# Side-chain replacements in a minibinder for TsaE

The target is the tRNA threonylcarbamoyladenosine biosynthesis protein TsaE from Bacillota.

Target sequence: MKKHTLTLETNSHQETQALAFKLGNILDKGVLITLEGELAAGKTTFTQGLAKGLGVKAIVNSPTFVIMKEYEGRLPLIHIDAYRLEGITQDLGFEDYLDNQHVIMIEWSDYLPSLNSYDRQHIKIQTLENDRRLITLHFDSDLIEKLKELL

Starting binder sequence: SPRRRREIQRRIFSALVRHKFKGEDPREVEAVIEKHVPRLMELPVEDRFEVLDGSGSIRDFDRRAEAALRRAQ

Here is the predicted structure of the unmutated complex.
Amino acid sequence: MKKHTLTLETNSHQETQALAFKLGNILDKGVLITLEGELAAGKTTFTQGLAKGLGVKAIVNSPTFVIMKEYEGRLPLIHIDAYRLEGITQDLGFEDYLDNQHVIMIEWSDYLPSLNSYDRQHIKIQTLENDRRLITLHFDSDLIEKLKELL
Amino acid sequence: SPRRRREIQRRIFSALVRHKFKGEDPREVEAVIEKHVPRLMELPVEDRFEVLDGSGSIRDFDRRAEAALRRAQ
């Protein structure tokens, strides 16, 4: 699928969550989403917004300690934090969820370079001053167009 | 599926053990994984990660795993 880049600024955690909520609402099939950003950039804030947009009722917390959590929603959400996986090269079986039925969100995806070979929707969050963020989306063109309609 | 999720979580935990003890004898590390990890996966997640995150060698991990599993009986 052809990828397009959309760059947005948000001025608060609430705006970051609202953007992610809109993305969650337009997803209609399973997808691999990879999320890059430095510590405290708002990766889990974004994931919480996405989960709400998917209709997830449970509280979504960072899975840094447990690595992977699964949530029920309009599409099931697999939330992975790869922070502890740096340097691990073994097949962990994540690709079993690449089945068009699961939304897979992977934080710290740089630590899993094998993911670069998969068709994925990539998000980069960069900290600006205060609570401002620069959010760069490298998504399929049809997903970008759907998201733009809500902005 | 629940079965698939459990298998992935077991693979992750085993990989973390291998990575932490990568400087030790791989045969000893694998033996300790085989001995404990299936039962450790039955513990609350916080308890099995307390076993993993403790200090020391693979032998210290072995002892912590035995203690944790004994407490859970």

All structures and outcomes here are computed predictions, not measurements, and real binding may differ.

## Contacts along binder helices 1 and 3

The first design applies Q9I/E46N/D53V to the starting binder, which serves as the template. Q9 lies against target M68, E46 touches target F65, and D53 forms a salt bridge with target R84. Predicted affinity is lower, and the template is retained. The model cannot place this binder reliably. Losing the salt bridge may contribute, but the replacements cannot be separated.

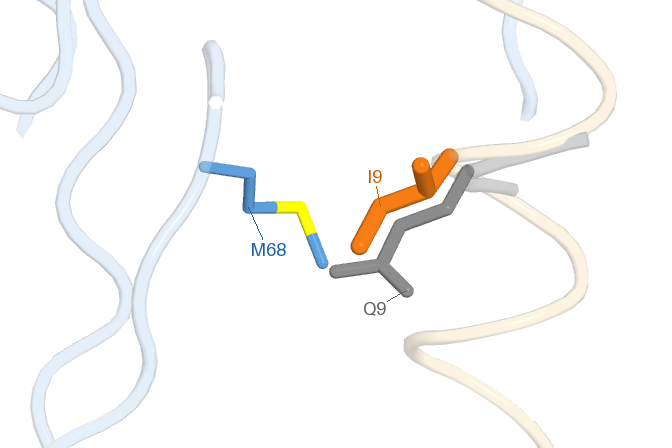
Q9I beside target M68, with the old side chain in gray, the new one in orange and target residues in blue. Each close-up shows one of several predicted models, with close polar atoms joined by dashes; only those that persist from model to model count as bonds in the text.

R4K replaces a helix 1 arginine that rests on target D96. The modelled interaction is about as strong as before, and the template stands. Lysine keeps the contact, probably because it is also long and positively charged.

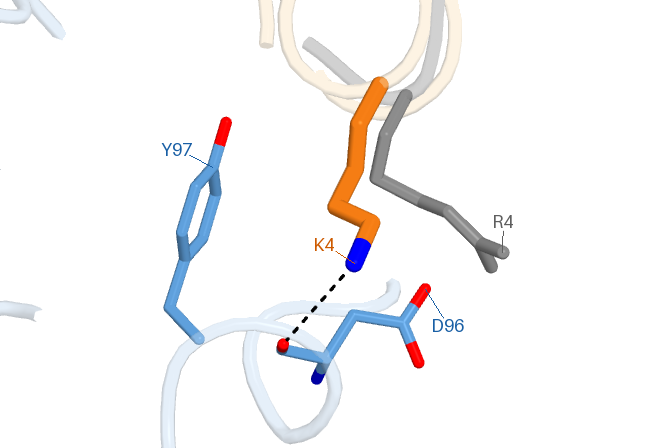
R4K with target D96 and Y97.

R11F/H19S alters two helix 1 residues: R11 pairs with target D91 and touches target L92, while H19 lies against target G87 and I88. The design is predicted to bind more weakly and is set aside. Its placement is uncertain, and either the lost charge or the lost histidine ring could be responsible.

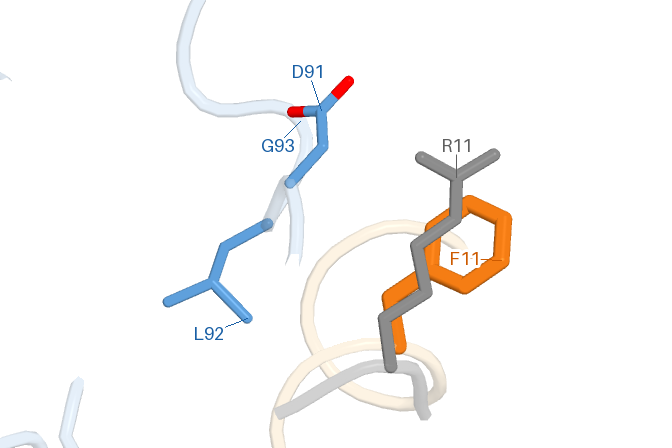
R11F with target D91, L92 and G93.

I12T changes a helix 1 residue that meets the hydrophobic target residues I67, L92 and F94. Predicted affinity is higher, and this design becomes the template. T12 retains only the I67 contact, while binder R5 gains target Y97 and binder F49 gains target V66. The smaller side chain may let the helices settle differently, though the contacts do not clearly explain the gain.

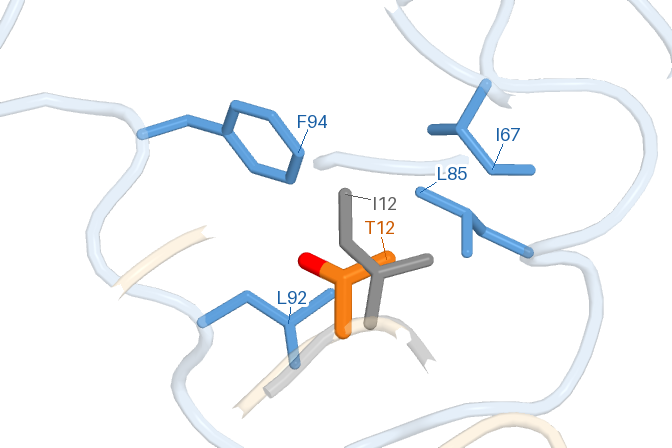
I12T among target I67, L85, L92 and F94.

## Helix 3 beside target R84

L52F enlarges a leucine that only grazes target R84. The modelled interaction gets weaker, so L52 stays. The ring makes fuller contact with R84, and the contacts leave the decline unexplained.

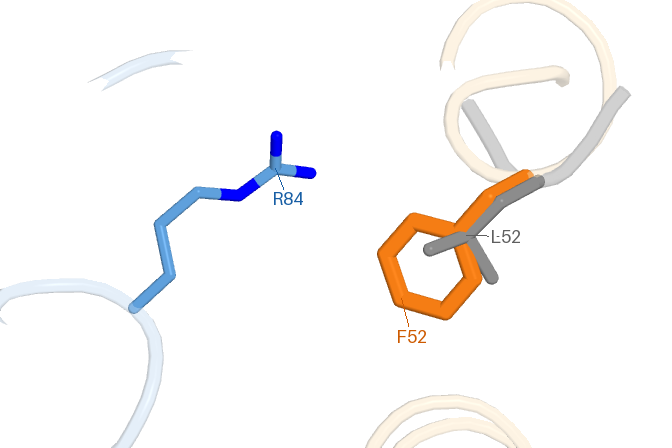
L52F beside target R84.

F49K replaces a ring lying against target F65, V66, I67 and R84. Predicted binding is essentially unchanged, and the template is kept. K49 touches only F65, but helix 1 contacts shift, with binder R5 and I8 now meeting target M68. These may offset the loss.

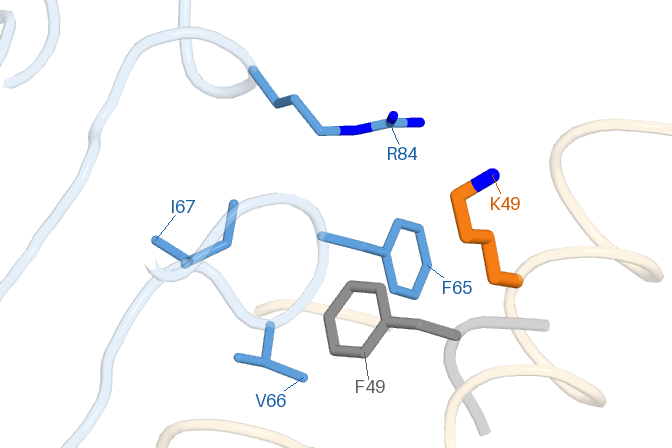
F49K with target F65, V66, I67 and R84.

## Helix 1 against the target loops and strand

In R11E/L16P, the outgoing R11 touches target L92, and L16 sits among target I67, R84, L85 and I88. The design is predicted to bind far worse and is dropped. No dependable pose emerges. Proline probably disrupts the helix, and glutamate may repel target D91.

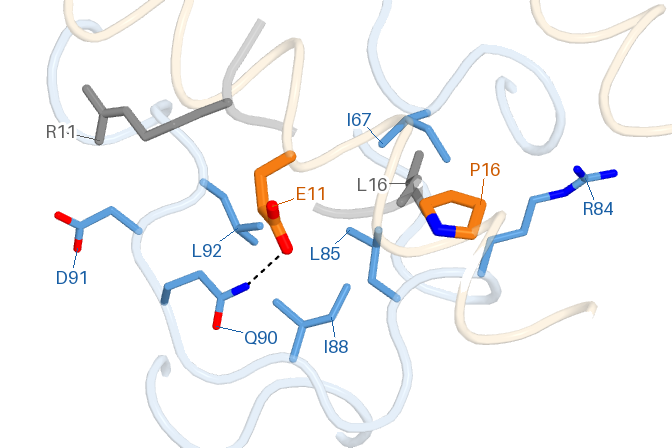
R11E/L16P near target I67, R84, L85, I88, D91 and L92.

R11Y changes only the arginine that contacts target L92. Predicted affinity is much lower, so the template holds. The model finds no settled arrangement, suggesting that this site beside target D91 suits a flexible, positive side chain better than a ring.

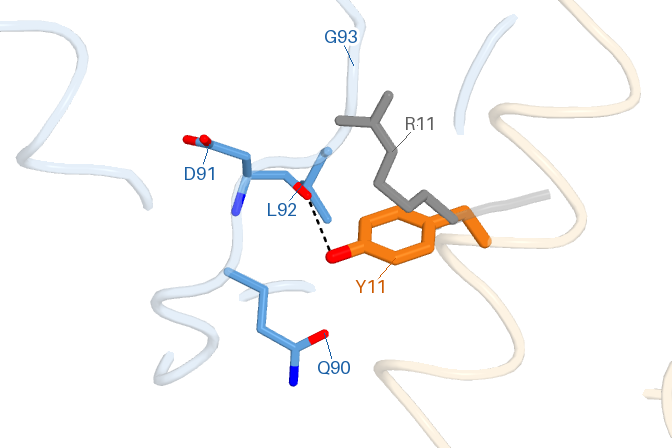
R11Y with target Q90, D91, L92 and G93.

The next design is R5A/L16M/E30S. R5 forms a salt bridge with target E70 and touches target Y97, L16 meets target I67, R84, L85 and I88, and E30 in helix 2 has no lasting contact. Predicted affinity stays about level, and none of the replacements is kept. The A5 backbone hydrogen-bonds to Y97, M16 keeps the leucine's partners except I67, and S30 remains uninvolved. The E70 salt bridge appears dispensable, at least in this combination.

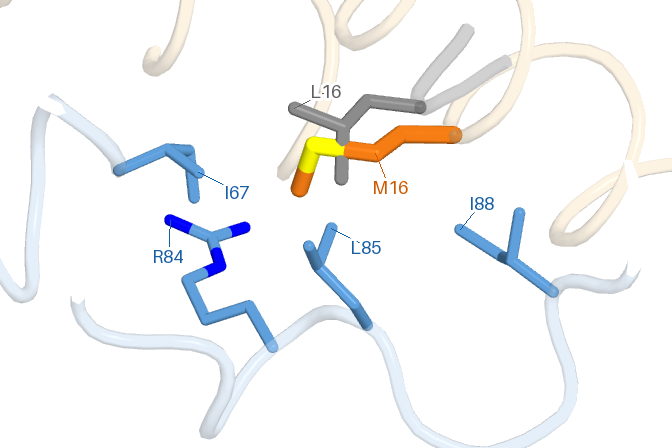
L16M among target I67, R84, L85 and I88.

## The two helices around target M68, F65 and R84

R5V/R48Q/F49K replaces R5, the partner of target E70 and Y97, along with R48, which has no stable target contact, and F49, which lies against target F65, V66, I67 and R84. This design is predicted to bind much more tightly and becomes the template. V5 rests on target M68 and E70, and both Q48 and K49 meet F65, although K49 is near the like charge of R84. Binder R4 also gains target Y97, and binder I8 regains M68. F49K alone was neutral, so the gain probably needs one or both of the other replacements, perhaps through a better seating of the helices.

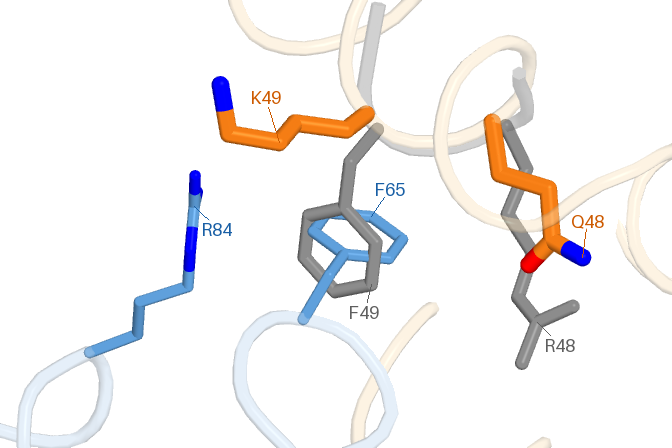
R48Q/F49K with target F65 and R84, with the old binder superimposed on the new pose.

D53E lengthens the helix 3 side chain that pairs with target R84. The modelled interaction gets weaker, and aspartate is retained. The salt bridge survives, but binder T12 loses target F94, a contact it has in the current template. The extra methylene may shift the binder's position.

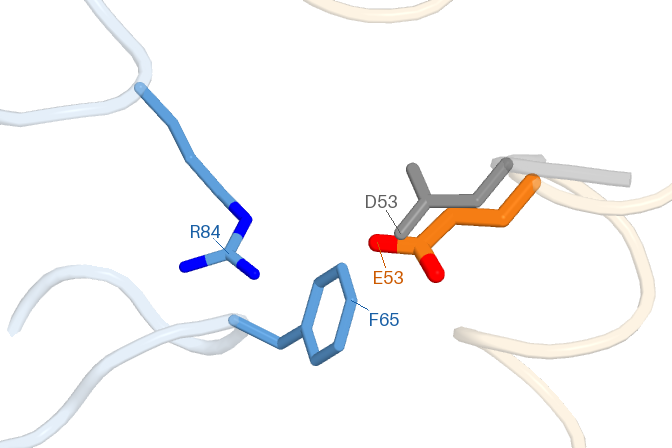
D53E with target F65 and R84.

R4L/I8A/L16V shortens three helix 1 side chains. R4 touches target D96 and Y97 and hydrogen-bonds to the D96 backbone, I8 sits among target M68, G93, F94 and Y97, and L16 meets target F65 and R84. Predicted affinity is far lower, and the design is discarded. L4 keeps only Y97, A8 keeps only M68, and V16 merely brushes the target. Together they probably leave the interface underfilled.

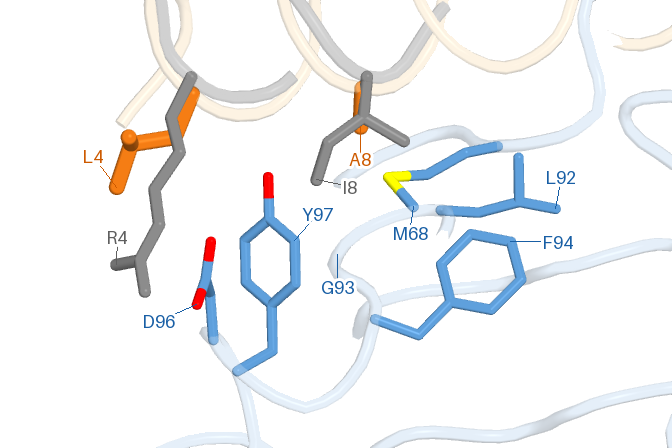
R4L/I8A with target M68, G93, F94, D96 and Y97.

S1G/L16M changes the N-terminal serine, whose backbone hydrogen-bonds to target E70, and the leucine against target F65 and R84. The modelled interaction gets stronger, making this the new template. G1 has only faint contacts, while M16 keeps both partners and adds target I67. Methionine's flexible reach may help, but it is not isolated here, and the earlier design containing it was neutral.

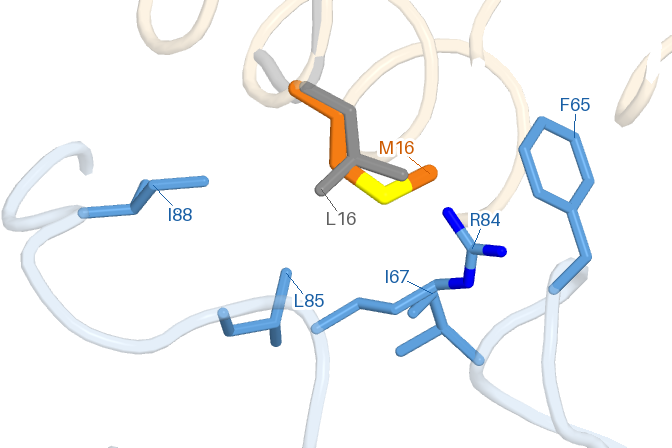
L16M with target F65, I67, R84, L85 and I88.

Q48N shortens a helix 3 glutamine resting on target F65. The design is predicted to bind worse, so Q48 remains. N48 still reaches F65, but binder T12 loses target L92 and F94, suggesting that side-chain length here affects how helix 1 sits.

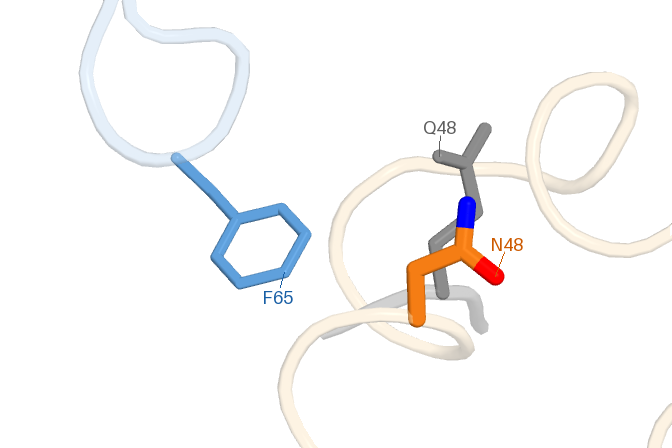
Q48N beside target F65.

L52F is now applied to a template in which L52 touches target F65. Predicted affinity is about the same, and the replacement is not adopted. F52 keeps that contact, while binder V45 loses F65 and binder M16 gains target L85. Added bulk thus brings no predicted benefit in either setting.

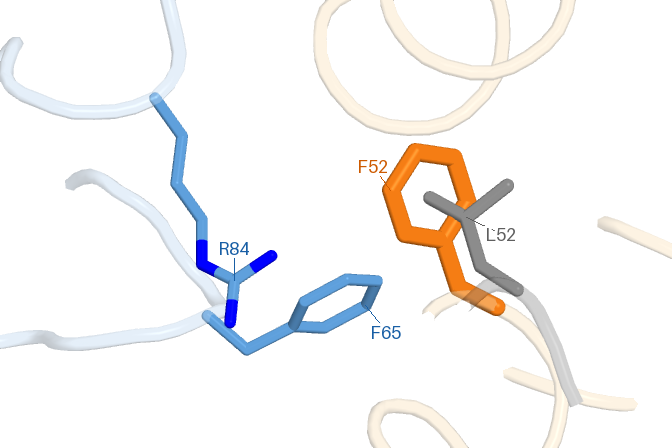
L52F with target F65 and R84.

## Charged and hydrophobic positions across the interface

R4M/R11T/K49F removes three positive charges. R4 touches target D96 and Y97, R11 touches target L92, and K49 lies against target F65 near target R84. The modelled interaction gets much weaker, and the template is unchanged. M4 keeps its partners and F49 adds target I67 and R84, but T11 only skims target Q90, and binder I8 and T12 both lose target F94. Every design replacing R11 is predicted to bind worse, making it a plausible contributor.

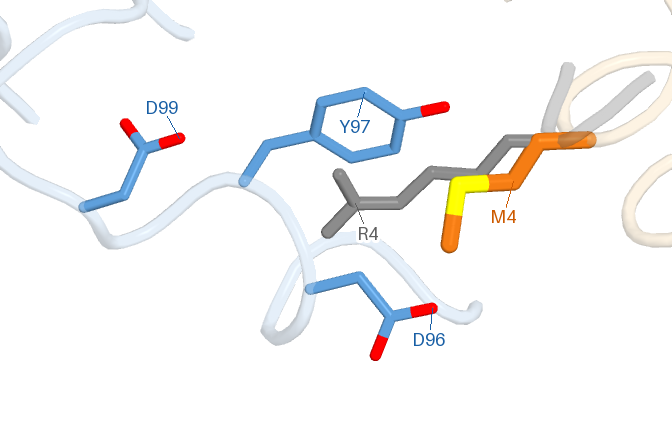
R4M with target D96, Y97 and D99.

D53N neutralizes the aspartate paired with target R84 while preserving its size. Predicted affinity is much lower, so D53 stays. N53 makes no persistent contact, binder T12 loses target F94, and binder M16 loses target F65 and I67. The charge pair probably anchors the surrounding packing.

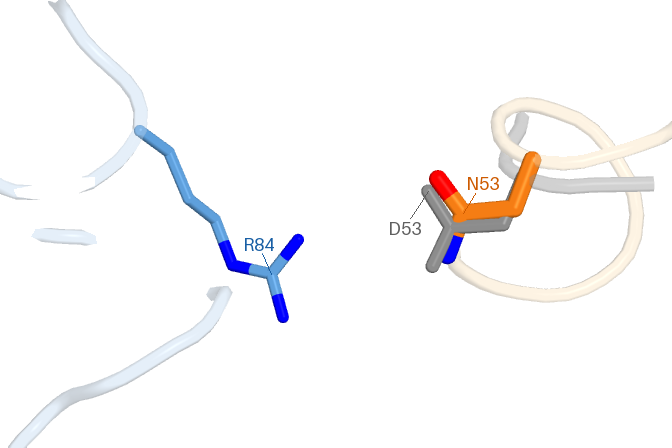
D53N beside target R84.

V5F/M16W puts aromatic rings in place of V5, which touches target M68 and E70, and M16, which touches target F65, I67 and R84. The design is predicted to bind far more weakly and is not carried forward. F5 meets target M68 and K69, and W16 adds target L85, I88 and a hydrogen bond to the R84 backbone. However, binder Q9 loses target V66 and its hydrogen bond to the M68 backbone, and binder T12 loses target F94. The rings may prop the middle of helix 1 away from the target.

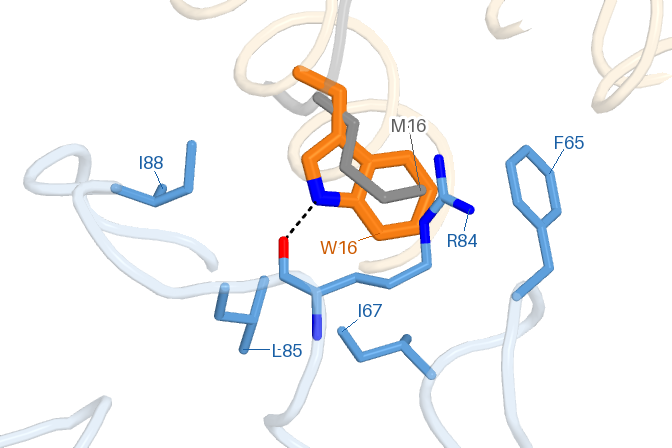
M16W with target F65, I67, R84, L85 and I88.

## The complex and the target's preferences

The best design overall carries S1G/R5V/I12T/L16M/R48Q/F49K. It is predicted to bind far better than the starting binder, with a confidently modelled interface.

Final binder sequence: GPRRVREIQRRTFSAMVRHKFKGEDPREVEAVIEKHVPRLMELPVEDQKEVLDGSGSIRDFDRRAEAALRRAQ

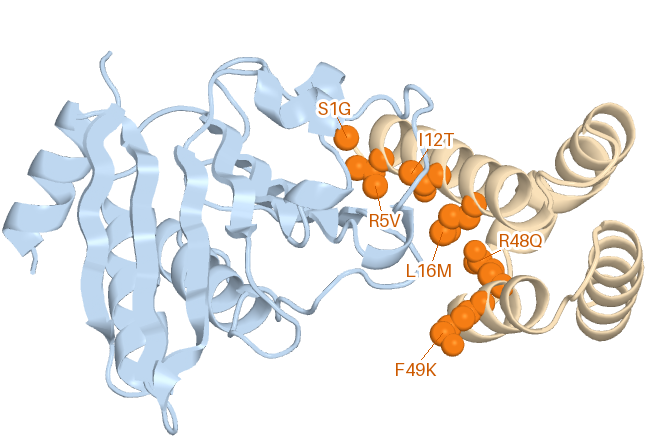
The final complex, with the target in pale blue, the binder in pale orange and side chains that differ from the start as orange spheres.

On helix 1, the predictions favor moderately sized side chains against the target's hydrophobic surface: V5 and I8 at target M68, T12 at target I67, L92 and F94, and M16 at target F65, I67 and R84. Of these, only threonine is supported by a single replacement. Position 4 accepts arginine or lysine beside target D96, and arginine is preferred to every alternative tried at position 11. Binder Q9, R18 and H19 add hydrogen bonds to the target's M68 backbone, Q90 and E86 backbone, respectively.

On helix 3, binder V45, Q48, K49 and L52 gather around target F65, with glutamine favored over asparagine at position 48. Position 53 calls for both the charge and the short length of aspartate opposite target R84.

The predictions argue against tyrosine at binder position 11, proline within helix 1, shrinking positions 4, 8 and 16 together, and placing large rings at both 5 and 16. Extra local contacts do not ensure higher predicted affinity, and several weaker designs share the loss of contact between binder T12 and target F94.